User: A glutamine sits among the hydrophobic helix residues of my target site, on the ribosomal subunit interface protein from Ralstonia. How does my nanobody meet this surface?

Target: MVTHPVEVSFQDVPYSDAIQAAVSRFAARLDRLRCGITRCRAILTSGQATKRGPRCPFTAHIEVEIPGRRLVSDTVSDIDVHVALLGAFQDMVRAMQLAGPGG

Starting nanobody: EVQLVESGGGLVQAGGSLGLSCSASGLTFFLDLMGWYRQAPGKQREFVARIVFEDHKKYADTVKGRFTISRDNAKNTVYLQMNSLKPEDTAVYYCSSQWNRDTTYWGQGTLVTVSS

Folding the sequences together gives this model.
Amino acid sequence: MVTHPVEVSFQDVPYSDAIQAAVSRFAARLDRLRCGITRCRAILTSGQATKRGPRCPFTAHIEVEIPGRRLVSDTVSDIDVHVALLGAFQDMVRAMQLAGPGG
Amino acid sequence: EVQLVESGGGLVQAGGSLGLSCSASGLTFFLDLMGWYRQAPGKQREFVARIVFEDHKKYADTVKGRFTISRDNAKNTVYLQMNSLKPEDTAVYYCSSQWNRDTTYWGQGTLVTVSS
Repeated sequence: MVTHPVEVSFQDVPYSDAIQAAVSRFAARLDRLRCGITRCRAILTSGQATKRGPRCPFTAHIEVEIPGRRLVSDTVSDIDVHVALLGAFQDMVRAMQLAGPGG
Repeated sequence: EVQLVESGGGLVQAGGSLGLSCSASGLTFFLDLMGWYRQAPGKQREFVARIVFEDHKKYADTVKGRFTISRDNAKNTVYLQMNSLKPEDTAVYYCSSQWNRDTTYWGQGTLVTVSS
């Protein structure tokens, strides 16, 4: 159960209930890795908005707040926004494992 | 470390159906991109299907409409239901999972043979 704010910022990316649900599930998984998370935020952007041209890569990154600090994932790009988001989540998991408790 | 184990391969006649399973172990609930690839003798491994999250699915054009990927997160298992099989579908089928952008885990493969 997630007891802290979980939000998704859609910056030139169409809103998606499926993405909201995925980020909520990510937040719950992050809580299993580290207690004390006070906020989880995913930021999704489009590299470029075009009417009919090839889609530009989407980008995603995750921000997690814990007491006294903020962890930020690397920004991940992919032509499929869902893959970009997944990559950002995977990077946050790695960052949390490398940072260890309190670090 | 993620371990992927495929099962369900075998010999089936053209027009038949076969279901493949892939069981994942380790830190598998972090690996939401699961997929199936196949490799026929003498050919490169080719994409068959992938699923991201619970329901974002993509298929190769050659299997669209005949194959269905699905997953059961409670069992850490991904499935490939193959219908209307053709001899061209004969291959070793591999389960895949992407741990991060640089690392893909592969299973050992399961052989599917479709006879005329």

Model: All structures and binding effects here come from computation, not measurement. With each chain numbered sequentially, that glutamine is target Q90, which forms backbone hydrogen bonds with the binder's CDR3 residues Q98 and W99. CDR1 lies against target R29, L86 and V93, while CDR2 gathers around target D80 and H82.

User: What do F30Y, R50K and R101K do together?

Model: They are predicted to impair binding. Originally, binder F30 touches target V93, R50 forms a salt bridge with target D80, and R101 rests on target V76. The variant has no reliable pose, so contacts cannot show which of these conservative mutations matters.

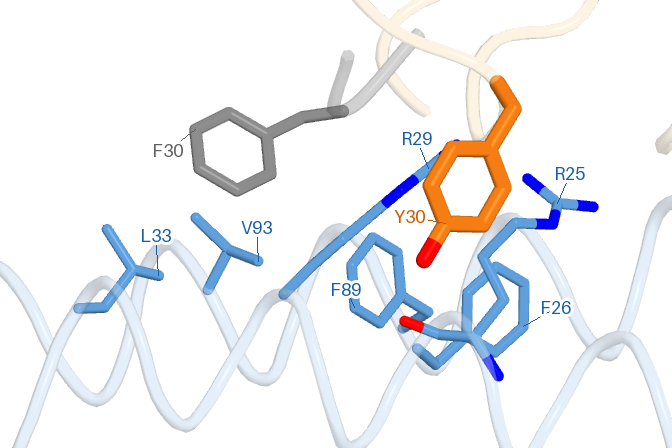
F30Y is overlaid on the earlier pose near target R29 and V93, with the old side chain gray, the new one orange and target residues blue. In every panel, a dashed line is a polar contact in that particular model; the text goes by what most predictions agree on, which may be fewer bonds.

User: What about F29Y, L33Y and H56T?

Model: The modelled interaction gets weaker. Binder F29 starts against target R29 and binder L33 against target L86, while H56 hydrogen-bonds to target D80 and touches H82. This variant cannot be placed confidently, leaving the cause open.

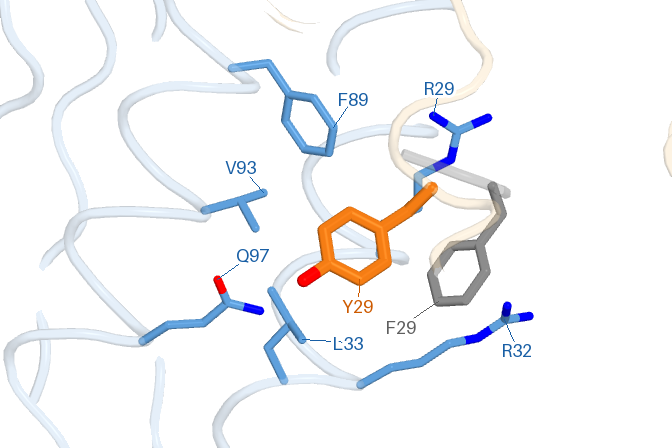
F29Y is overlaid on the earlier pose near target R29 and R32.

User: And F30V, D32P and R50E?

Model: The calculation disfavors them. The mutations remove the charges pairing binder D32 with target R29 and binder R50 with target D80, and shrink the side chain on target V93. Glutamate might repel D80, but no dependable pose supports that guess.

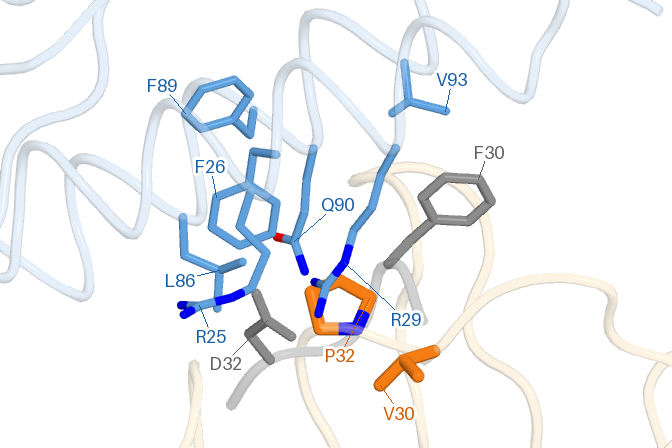
D32P and F30V appear with target R29, L86 and V93.

User: What happens with D32A alone?

Model: The modelled interaction gets much stronger, and this variant becomes the current lead. Alanine gives up the salt bridge to target R29 and only grazes target L86, where aspartate rested. The pose shifts: binder F53 leaves target F26, while binder L31 gains contact with target F26 and F89 and a backbone hydrogen bond with Q90. Removing a charge beside hydrophobic surface may let CDR1 settle better.

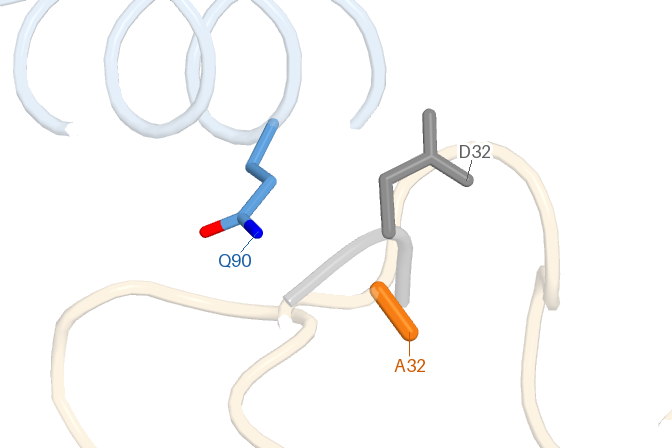
D32A is shown near target Q90, with the old binder overlaid on the new pose.

User: How does L31I compare with that lead?

Model: The predicted effect is neutral, so leucine stays. Both isomers touch target F26, F89 and V93 and make the backbone bond with Q90. Added packing of isoleucine on Q90, and of binder F30 on target F26, brings no evident benefit.

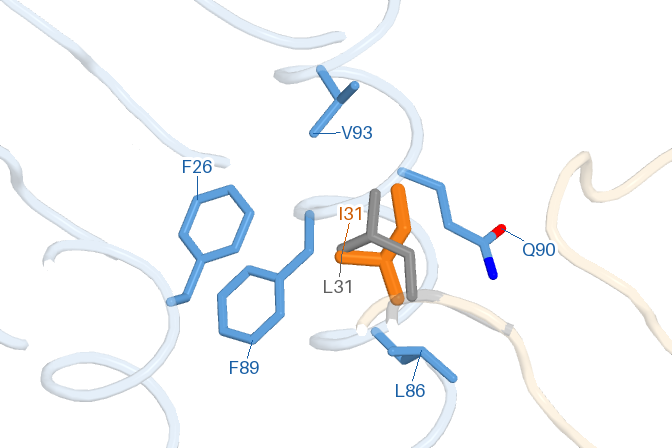
L31I appears among target F26, F89, Q90 and V93.

User: What of F30D, V52S and R101T?

Model: They are predicted to destabilize the complex greatly. In the current lead, binder F30 lies against target R29, and V52 against target H82 and L86. Binder R101 forms salt bridges with target D74 and D91 and touches V76 and G87. Losing hydrophobic surface and charge pairing together is plausibly costly, though the new pose is uncertain.

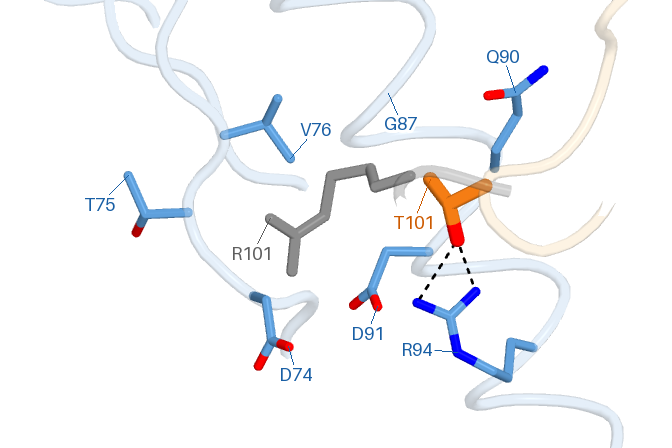
R101T is shown with target D74, V76 and D91.

User: What does L33T do in the binder?

Model: Its predicted effect is negative. Leucine covers target V83 and L86, whereas threonine only brushes L86 and Q90. The shorter, more polar side chain probably covers this hydrophobic patch poorly.

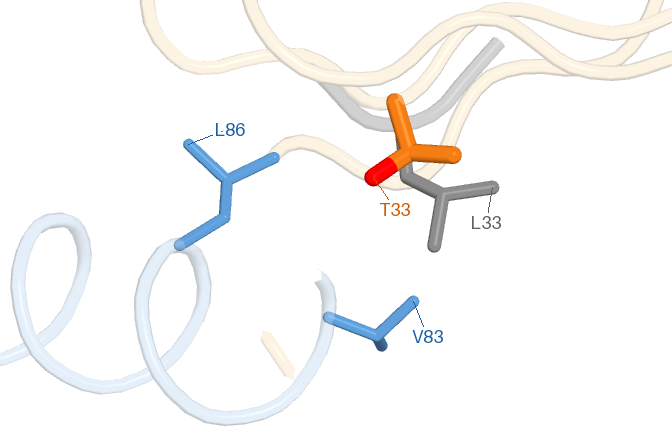
Binder L33T appears beside target V83 and L86.

User: And L33T combined with H56Q?

Model: The pair is also disfavored against the current lead. Threonine again scarcely reaches target L86. Glutamine keeps histidine's packing and hydrogen bond with target H82 but loses the bond to D80. With L33T present, the cost of H56Q itself is unclear.

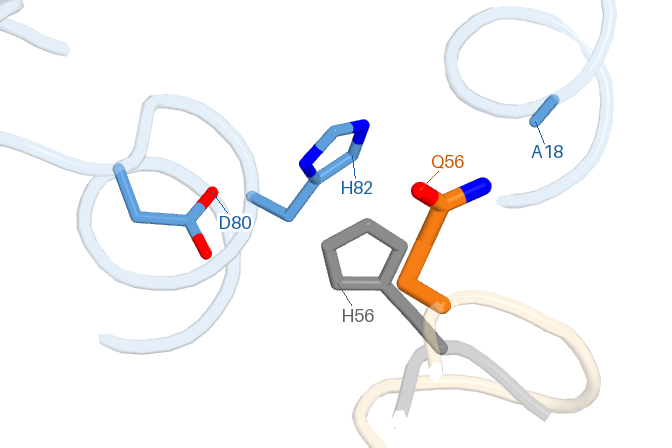
H56Q is drawn with target D80 and H82.

User: How about L33F?

Model: Predicted binding is severely impaired. Phenylalanine still touches target V83 and L86, but contacts change elsewhere: binder F53 trades target F89 for F26, R101 leaves target G87, and F30 gains target F26 and L33. The ring may be too bulky to preserve the fit, although these changes do not clearly explain so large an effect.

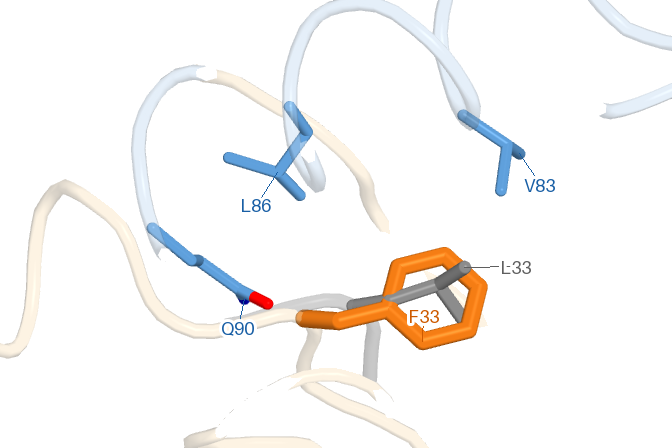
Binder L33F is shown with target V83, L86 and Q90.

User: What follows from V52A and N100M?

Model: The modelled interaction gets far weaker. Valine sits against target H82 and L86, while alanine hardly reaches L86. Binder position 100 only skims the target before and after, and binder F53 and R101 shift contacts as they do with L33F. Lost valine packing is a plausible cause, but neither mutation is isolated.

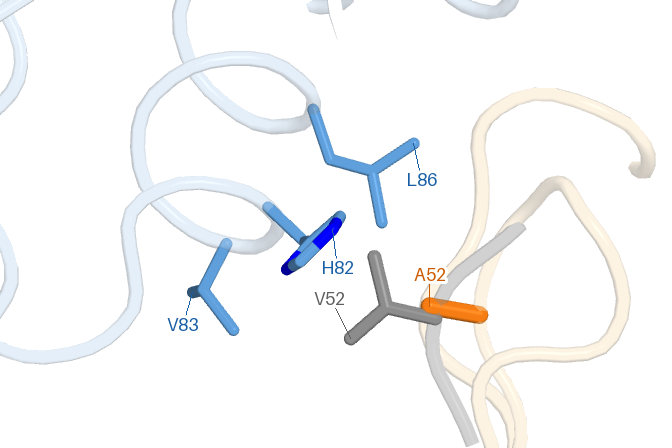
V52A appears with target H82, V83 and L86.

User: And T28Y with L31V?

Model: This pair is predicted to improve binding and joins the current lead. Threonine has no lasting contact, whereas tyrosine reaches target L33, V93 and Q97, hydrogen-bonding to Q97. Valine retains leucine's contacts and adds packing on target Q90. Binder F30 gains target F26 and L33, while binder L33 leaves target V83. Wider coverage may help, but the credit belongs to the pair.

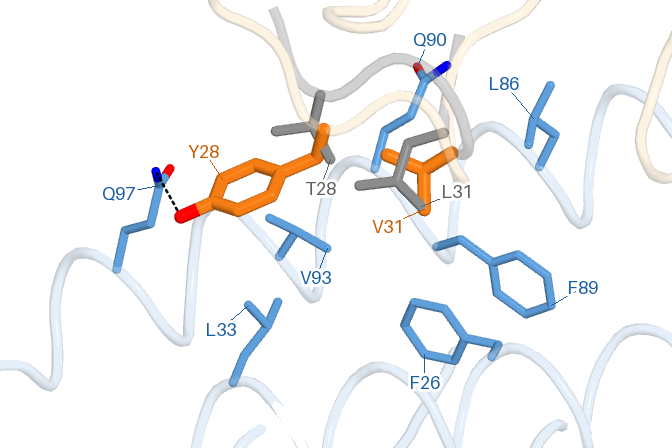
L31V and T28Y are drawn with target F26, L33, V93 and Q97.

User: What does Y28F change?

Model: Predicted binding stays about the same, and tyrosine remains. Phenylalanine keeps contact with target V93 and Q97 but loses target L33 and the hydrogen bond, suggesting that the hydroxyl contributes little.

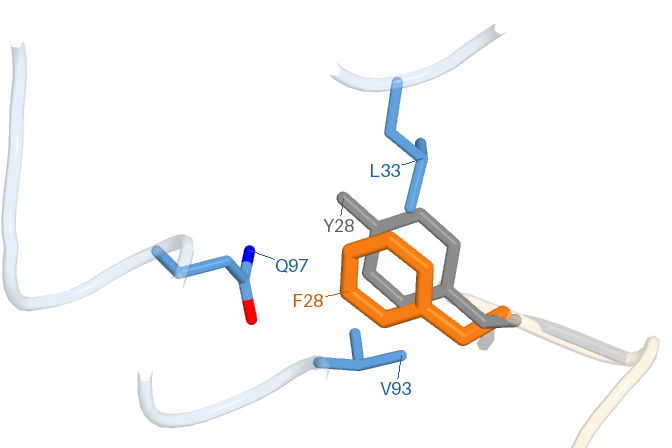
Y28F appears beside target L33, V93 and Q97.

User: What about V31L, R50Y and N100T?

Model: Together they are predicted to stabilize the complex, and all three carry forward. Binder Y50 replaces the salt bridge to target D80 with a hydrogen bond and adds packing on V83. Restored L31 keeps valine's contacts, while T100 loses a hydrogen bond to target R94 and just grazes Q90. Binder H56 and R101 gain packing on target D80 and D91 respectively, though Y28 leaves target Q97 and F30 leaves target L33. The new packing may outweigh the losses, but individual effects are unresolved.

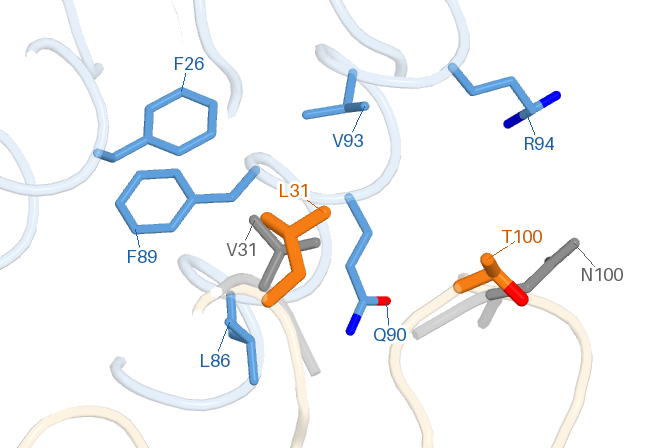
V31L and N100T are shown with target F26, F89, Q90 and R94.

User: How does F30W fare?

Model: The calculation has no real preference, so F30 stays. Both rings rest on target F26 and R29, and the larger one finds no additional partner.

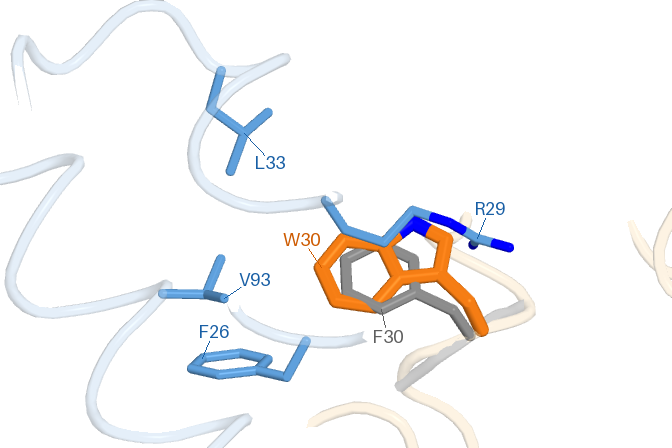
F30W appears with target F26 and R29.

User: And Y28R with L31E?

Model: The predicted effect is negative. Arginine gives up tyrosine's contact with target L33 and lies against the like-charged target R29. Glutamate forms a salt bridge with R29 and keeps target F89 and the backbone bond, but loses packing on target F26, Q90 and V93. Repulsion, lost hydrophobic contact or both could outweigh the new charge pair.

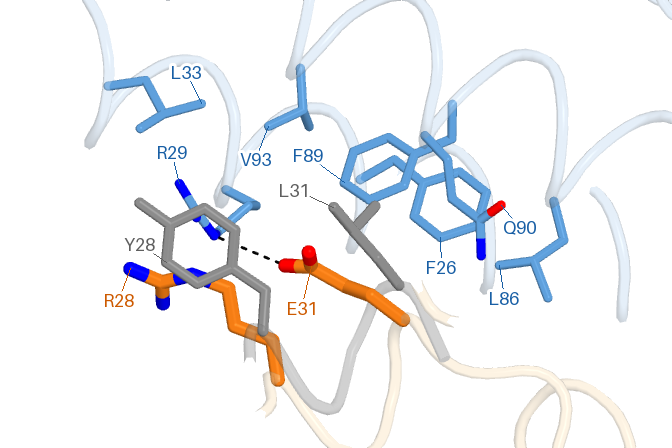
L31E and Y28R are drawn with target F26, R29, L33 and F89.

User: What does K57T do?

Model: The modelled interaction is essentially unchanged, and K57 stays. Neither side chain makes lasting contact with the target.

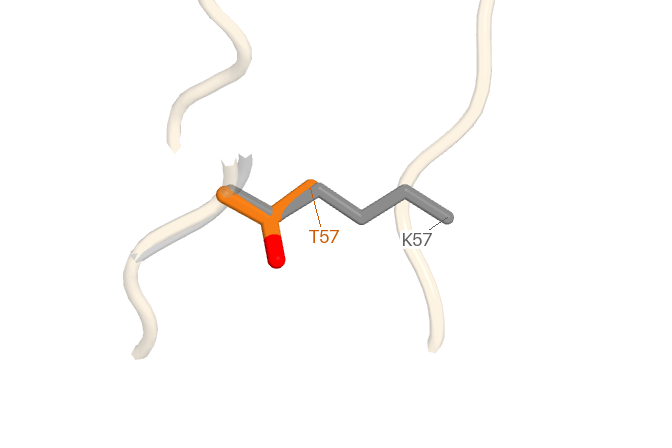
K57T is shown with no target residue close enough to draw.

User: Which design comes out best overall?

Model: The current lead, carrying T28Y, D32A, R50Y and N100T, is strongly favored over the start by the calculation, and its predicted interface is confident.

Final nanobody: EVQLVESGGGLVQAGGSLGLSCSASGLYFFLALMGWYRQAPGKQREFVAYIVFEDHKKYADTVKGRFTISRDNAKNTVYLQMNSLKPEDTAVYYCSSQWTRDTTYWGQGTLVTVSS

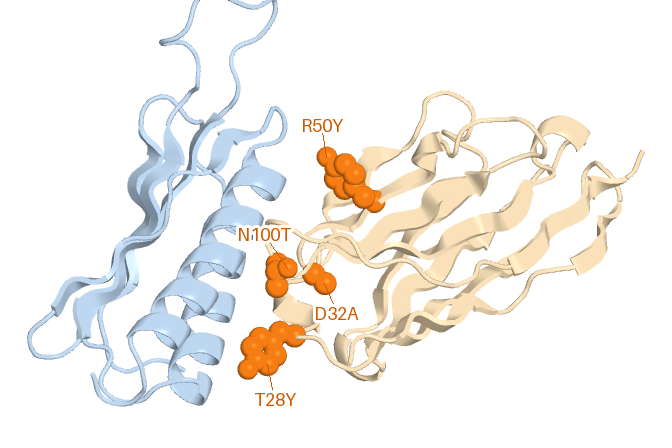
The final complex shows the target in pale blue and the binder in pale orange, with side chains that differ from the start as orange spheres.

User: So what does this target want from a binder?

Model: The predictions favor hydrophobic coverage of its helices, with polar partners for the acidic residues nearby. In CDR1, they favor alanine over aspartate at 32, the clearest single gain, and an aliphatic residue at 31 against target F26, F89 and V93. Aromatics suit binder positions 28 and 30, and leucine at 33 fares better than threonine or phenylalanine.

In CDR2, the favored design places Y50 and H56 at target D80, V52 and F53 on target H82 and L86, and E54 opposite target R25. Binder R101 pairs with target D91, while binder L31 and Q98 make backbone bonds with target Q90. The CDR2 and CDR3 preferences are less certain, resting on modelled contacts and combined mutations.

The predictions disfavor variants that shrink binder V52, replace R101 or put charges on the hydrophobic face of CDR1, though these too come only in combinations. A salt bridge alone is no reason to keep a residue: two of the favored variants each give one up.